Interviewer: The target is CTP synthase from Bifidobacterium, with this sequence: MTAAAVYGINTATRHMDLIHIRTIDNRHVHDYGKVRHHHIRDDRFEMVDGVRVTPLPRTVFDCARKQSFPDALAVIEAVLRERVMSKDELERCFESLPGWNKDVALRALAPATGDTENGGEAYALGVMLEERFAMPLLQEPIVDPYNACTVYRVDFAWRDEHGGLIVAELDGRVKYKDRSMFRNGNLSETIIAEKEREERIRLVVKGMVRFSFREALERAQLVRKLESIGVPRSM

The starting nanobody, numbered sequentially along its chain, is: QVQLVESGGGLVQAGDSLRLSCAASGRTFRLFGMGWFRQAPGKERERVASINLISGSTDYADSVKGRFTISRDNAKRTLYLQMNTLKPEDTAVYYCAAESWSGQTYWGQGTQVTVSS

Co-folded model of the target and the binder:
């Protein structure tokens, strides 16, 4: 558990152990948006609520440079999403900070926007990019074909060579299992609305797949799904 | 922001080998991919080989698979194309290319490779 977990999730959050426990409780969707603790011998520390932590830019840098690309991207996305630091601020800090694998951290920062909605989406984006799929449009609006005032936002979208839209979405399993997320506590209405949303989206896109976070972790099935709907490759 | 300079082209005989180099300068950490393209007279530019700068994975056109090898040296910021068992049909201007996350594509000026029978 690291200072990044203390800063990146909650800027006022205290104590690494408390954040670590919450991260473990949400492990399979958000584990990779939280950074594991690292002891950095030559780091300068500062005190946050009585806990010794490294300064945030150093903490994010050390976490990013020591992890896989999807994990590093997820950490950076969490920081940007919470508006703790801007991308330009992080870039300047990464360029100036010493450490091995500086290129690893900078390469993970380069595609980051803060536009993914959660750690699971950020991790999945990292896998897509590492597997040489083109950079997707994030949270792309799709106008309901039957109601121009209704707009759906899809997690990942691409345009094919003919301008057609191809969509991939991370399966929100938590929506169906956590009753606290249901409006008025009606599971059936939530499932029906989600099915209707998917039907409306499929009317206007060239292809659509849904994938689980496990499929992103395991890669092969996510890759096959993206290939099956013709997601364009990057260089 | 990023500049690409090719070298290593020339005239060789069929069956020979040649190694192309592409020196990259500027903010190269913003790139996610690099590759080699070629254009023969009267033909469209085609992808020859590419490398993903995040994972290091590579991809090749079918016409060069098994004969050409793309690689890079991060310390020197240099991309290479080792071309073995060259054929007259490999004659073309070879271009180094790079693509950034912003969608910007960078091209070198090209280097001529000519393979005689």

Designer: All structures and outcomes here are computed, so any statement about binding rests on a prediction and not a measurement.

Interviewer: What does N52→L/S57→Y do in the binder's CDR2?

Designer: It is predicted to weaken binding greatly. The binder's N52 hydrogen-bonds to the backbone of target L129 and rests against target R132, while S57 hydrogen-bonds to R132. Leucine's side chain cannot form such bonds, and tyrosine may be too long to stand in for serine. The variant has no reliable placement, so these are inferences, and neither replacement can be singled out.

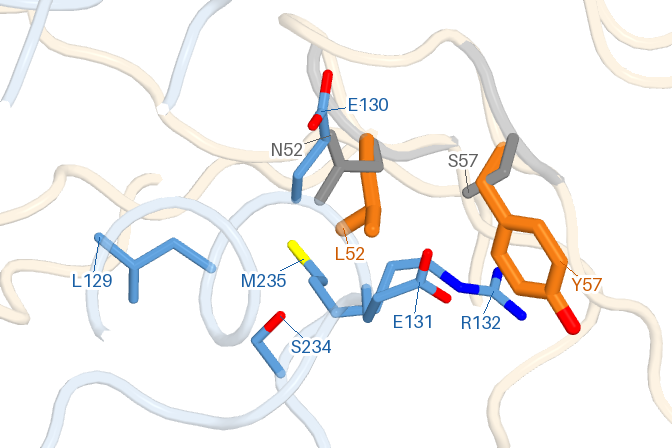
N52→L/S57→Y laid onto the earlier pose near target L129, E130 and R132, with old side chains gray, new ones orange and target residues blue. Throughout, dashed lines are the polar contacts of just the one model drawn; the text counts only contacts that most of the models share.

Interviewer: And S50→F/L53→V, also in CDR2?

Designer: The modelled interface deteriorates sharply. S50 only grazes target R132 and M235, and L53 only grazes target R107. A large ring at 50 might crowd the site, or valine might change the loop's shape, but the model cannot position this variant with confidence.

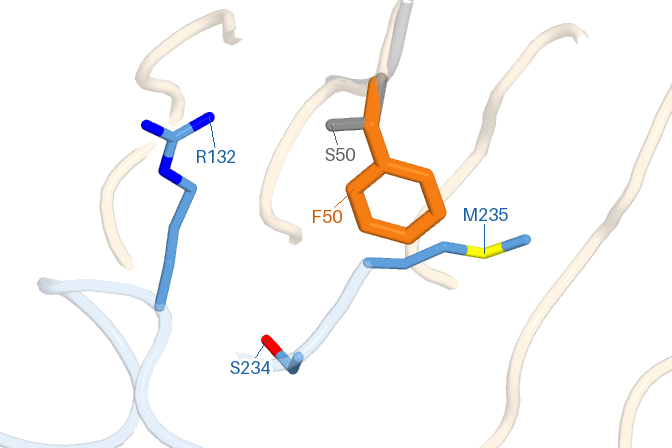
S50→F laid onto the earlier pose beside target R132, S234 and M235.

Interviewer: What about S57→N by itself?

Designer: That is computed to be unfavorable. Asparagine is still polar, but its longer amide may not reproduce serine's hydrogen bond to target R132. Its own contacts are uncertain.

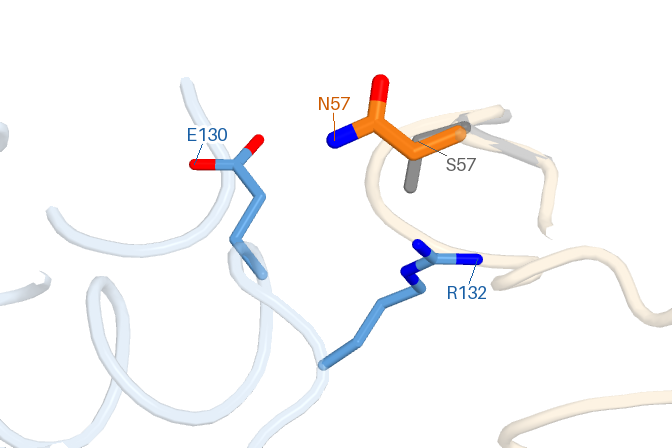
S57→N laid onto the earlier pose near target E130 and R132.

Interviewer: How does L53→I fare?

Designer: The variant is far less likely to bind, by the model, and has no dependable pose. Leucine's faint contact with target R107 doesn't explain so large an effect. Isoleucine branches closer to the backbone, as valine does, which could disturb CDR2.

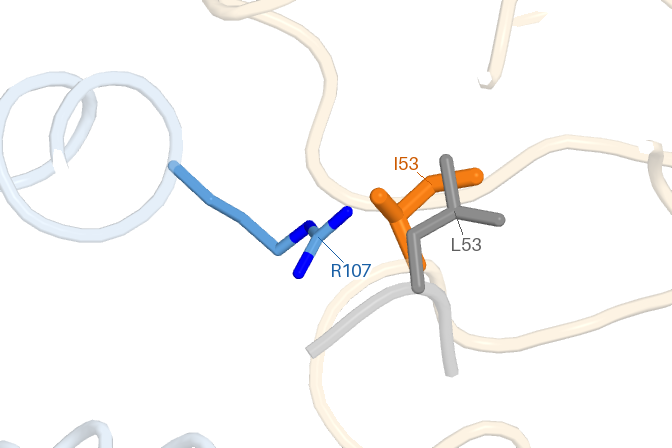
L53→I beside target R107.

Interviewer: What happens with T28→D in CDR1 together with L53→F?

Designer: The pair is predicted to be damaging. Both original residues lightly brush target R107. Aspartate could in principle pair with arginine, and phenylalanine could stack on it, but no trustworthy pose emerges to support either idea. The two effects cannot be separated.

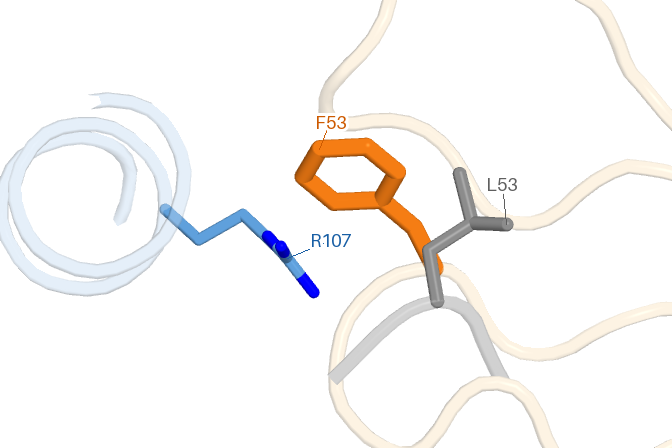
L53→F beside target R107.

Interviewer: And T28→N/F29→E in CDR1?

Designer: Predicted binding weakens severely. T28 makes little contact, but F29 lies against E91 and L106 on the target's helices. Glutamate would remove that ring and bring a negative charge near E91, a plausible cause. The new arrangement is unresolved, though, and T28→N may contribute.

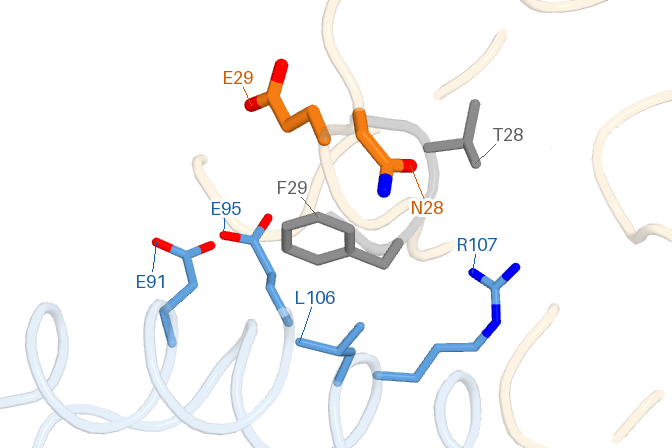
T28→N/F29→E laid onto the earlier pose near target E91, E95, L106 and R107.

Interviewer: What comes of R30→K, in the same loop?

Designer: The modelled interface deteriorates. R30 forms a salt bridge with target E91. Lysine keeps the charge but has less reach and fewer hydrogen-bond donors, so it may hold that bridge less well. The model gives no firm placement to confirm this.

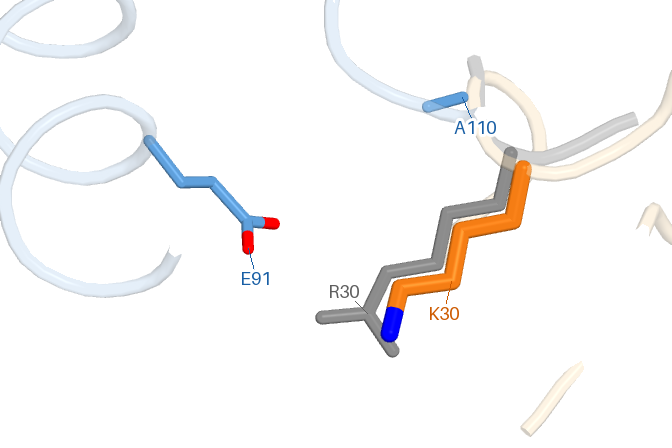
R30→K near target E91 and A110.

Interviewer: How about F29→V alone?

Designer: It is computed to be strongly unfavorable, with no credible pose. Valine is hydrophobic but probably too short to cover target E91 and L106 as phenylalanine does. Since no charge is added here, the ring itself appears to matter.

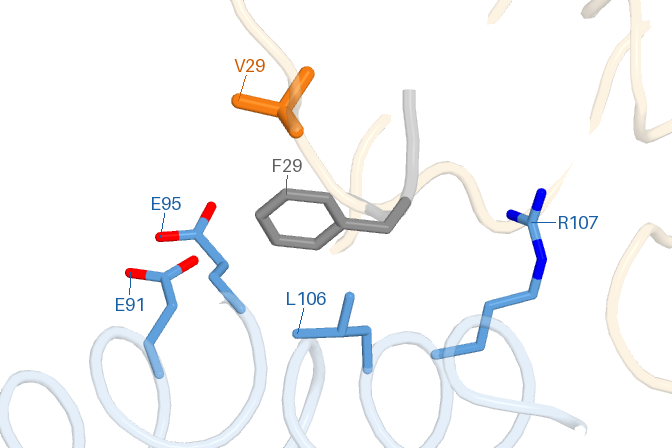
F29→V laid onto the earlier pose near target E91, E95, L106 and R107.

Interviewer: What does T58→W do in CDR2?

Designer: It makes the nanobody less likely to bind, by the model. T58 hydrogen-bonds to target R132 through its own backbone, which tryptophan could also do. The bulky ring may shift the loop, but the variant's position is too uncertain to tell.

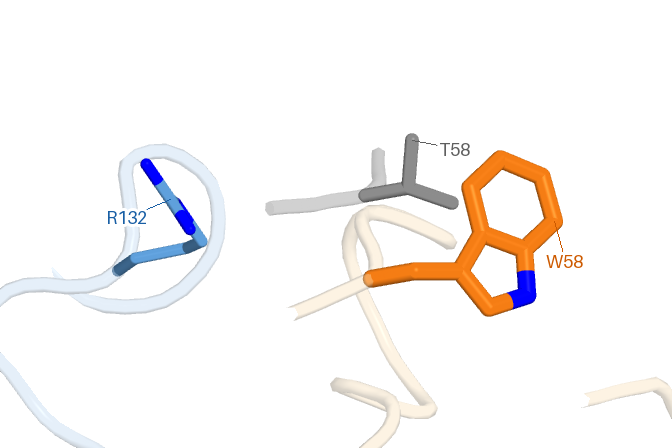
T58→W beside target R132.

Interviewer: And G33→L in CDR1 with S55→L in CDR2?

Designer: Together they are predicted to be very damaging. G33 just reaches target M235, while S55 sits against target E130 and hydrogen-bonds to its backbone. Leucine adds bulk at 33 and removes the hydroxyl at 55. Either could matter, and there is no settled pose to inspect.

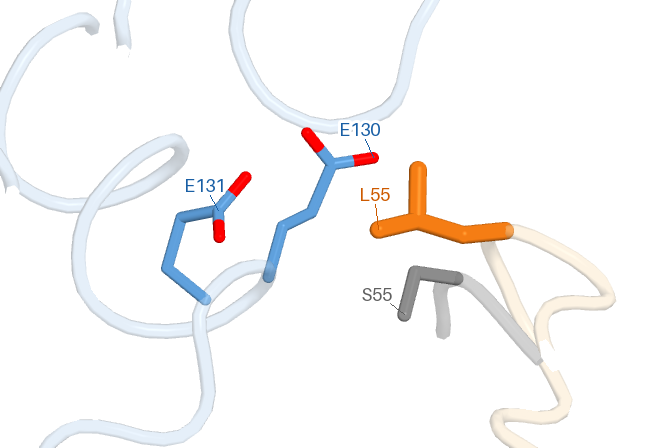
S55→L beside target E130 and E131.

Interviewer: What if G33→L is made alone?

Designer: The modelled interface again deteriorates badly, with no reliable placement. This replacement is therefore enough for a large loss, leaving the effect of S55→L unknown. Leucine's forked, nonpolar side chain may fit poorly beside target M235. The starting design is still the running best.

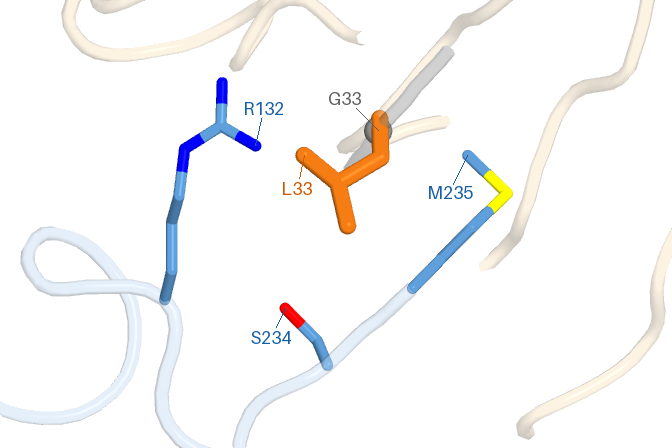
G33→L near target R132, S234 and M235.

Interviewer: How does G33→T/T58→Q turn out?

Designer: It is predicted to strengthen binding. T33 nestles against target M235, which glycine hardly reached, and the binder's E99 in CDR3 gains a hydrogen bond to the M235 backbone. Q58 loses the backbone bond to target R132 and keeps only a light touch. The contacts suggest that threonine usefully fills a small space, but neither replacement is isolated. Both carry forward in the new running best.

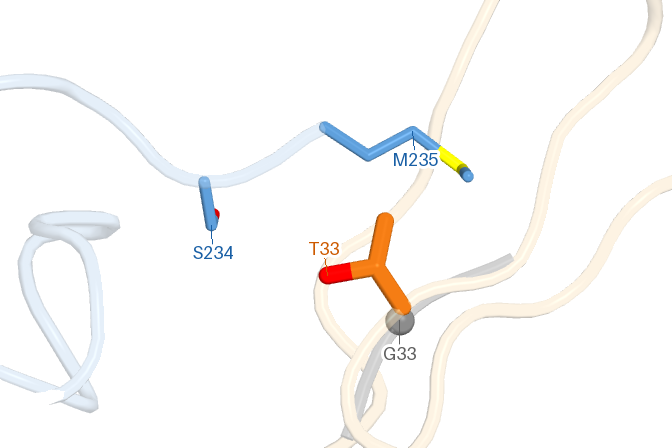
G33→T beside target S234 and M235.

Interviewer: On that design, what does F32→H do in CDR1?

Designer: The modelled interface improves, so H32 joins the running best. F32 lies against target L129 and S234, whereas histidine only skims S234. The binder also loses hydrogen bonds from S50 to the M235 backbone and from N52 to the L129 backbone. These contacts don't explain the gain, although a smaller, polar ring might sit more easily here.

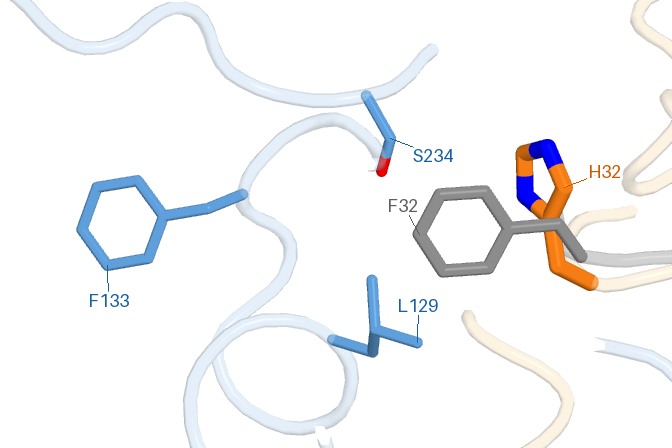
F32→H near target L129, F133 and S234.

Interviewer: And H32→Y at that same position?

Designer: Tyrosine is computed to be unfavorable, so histidine stays. Y32 makes fuller contact with target S234, and the S50 and N52 hydrogen bonds return, so added contacts alone don't make a better design. Histidine outperforms both larger rings, which hints at a preference for its size or its ring nitrogens.

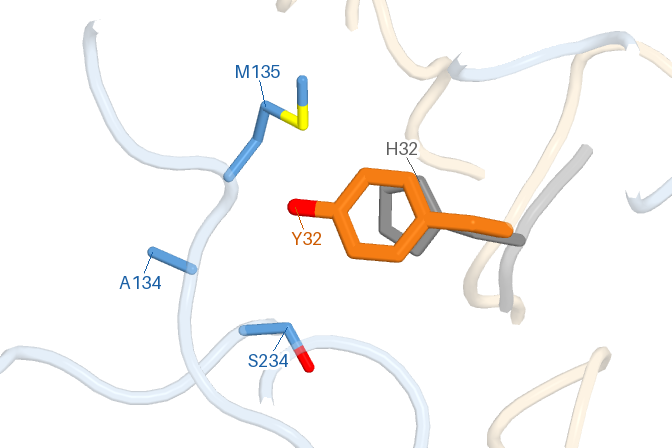
H32→Y near target A134, M135 and S234.

Interviewer: What about W101→F in CDR3?

Designer: That is predicted to be highly advantageous, and it becomes the running best. W101 contacts target A110, P111, L129 and M135. Phenylalanine keeps A110, P111 and L129, and trades M135 for R107. In CDR1, the backbone of T28 gains a hydrogen bond to target R107, R30 settles against A110, and H32 hydrogen-bonds to the L129 backbone. The smaller ring seems to suit this largely nonpolar patch while letting CDR1 sit closer.

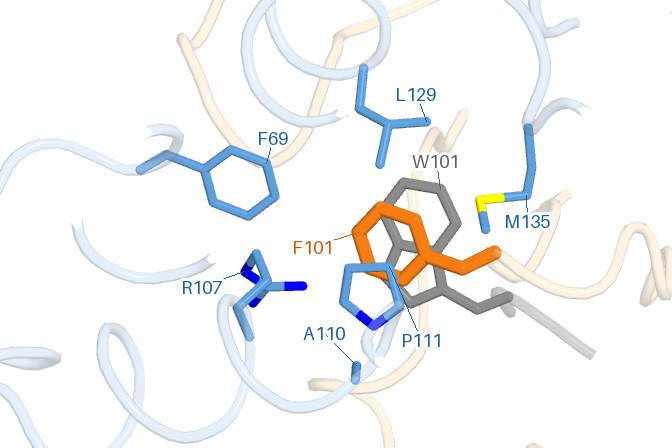
W101→F among target F69, R107, A110, P111, L129 and M135.

Interviewer: With F101 in place, what does T33→H do?

Designer: It is predicted to be tolerated, with essentially no change. T33 now hydrogen-bonds to target S234 as well as touching M235. Histidine gives up that bond but lies against R132, S234 and M235, while the binder's H32 bonds to S234 and S50 rests on M235. These exchanges may cancel out. Since histidine fits here, leucine's earlier trouble may reflect shape or polarity more than size, though the surrounding design differs. T33 stays.

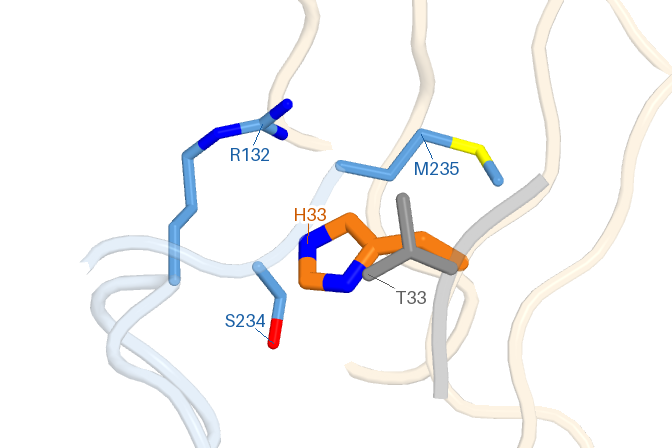
T33→H beside target R132, S234 and M235.

Interviewer: And R30→K on this running best?

Designer: Predicted binding is about unchanged, and R30 stays. Lysine loses the salt bridge to target E91 and retains only a glancing contact with A110. The same replacement is unfavorable in the starting design, so the improved interface may depend less on that bridge.

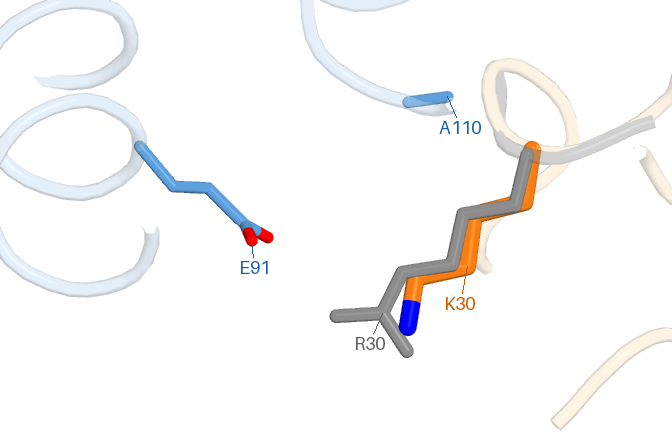
R30→K near target E91 and A110.

Interviewer: Which design is best overall?

Designer: The one carrying F32→H/G33→T/T58→Q/W101→F. Its interface is confidently modelled, and it is far more likely to bind than the start, by the model. Its sequence is: QVQLVESGGGLVQAGDSLRLSCAASGRTFRLHTMGWFRQAPGKERERVASINLISGSQDYADSVKGRFTISRDNAKRTLYLQMNTLKPEDTAVYYCAAESFSGQTYWGQGTQVTVSS

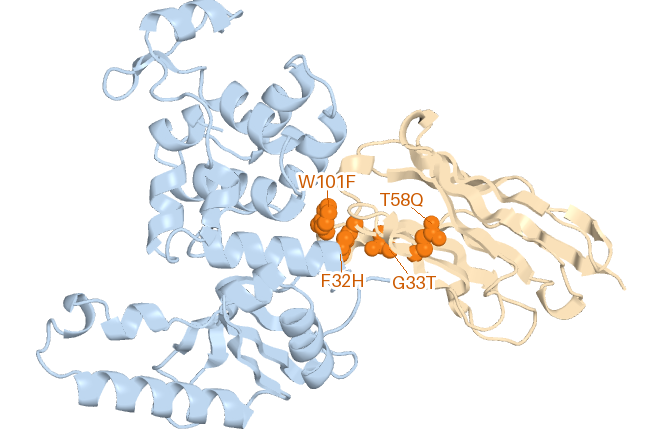
The whole final complex, with the target pale blue, the binder pale orange and side chains that differ from the start as orange spheres.

Interviewer: What does this target want from a binder?

Designer: On the target's helices, the predictions favor positive residues facing E91 and E95, supplied by the binder's R27 and R30, and an aromatic ring at 29 against E91 and L106. The CDR1 backbone hydrogen-bonds to target R107. At binder position 101, phenylalanine is much preferred to tryptophan for the patch formed by R107, A110, P111 and L129.

Toward the target's loops, they favor compact polar side chains: histidine at 32 for the L129 backbone, threonine or histidine at 33 for S234 and M235, and serine at 57 for R132. The best design also keeps N52 bonded to the L129 backbone and I54 against F69, L129 and E130. The binder's F37, S50, A97 and E99 surround target M235.

The predictions argue against losing the ring at 29, against larger rings at 32 or 101, and against leucine at 33, asparagine at 57 or tryptophan at 58. They also favor keeping L53, since even isoleucine there is computed to be very costly.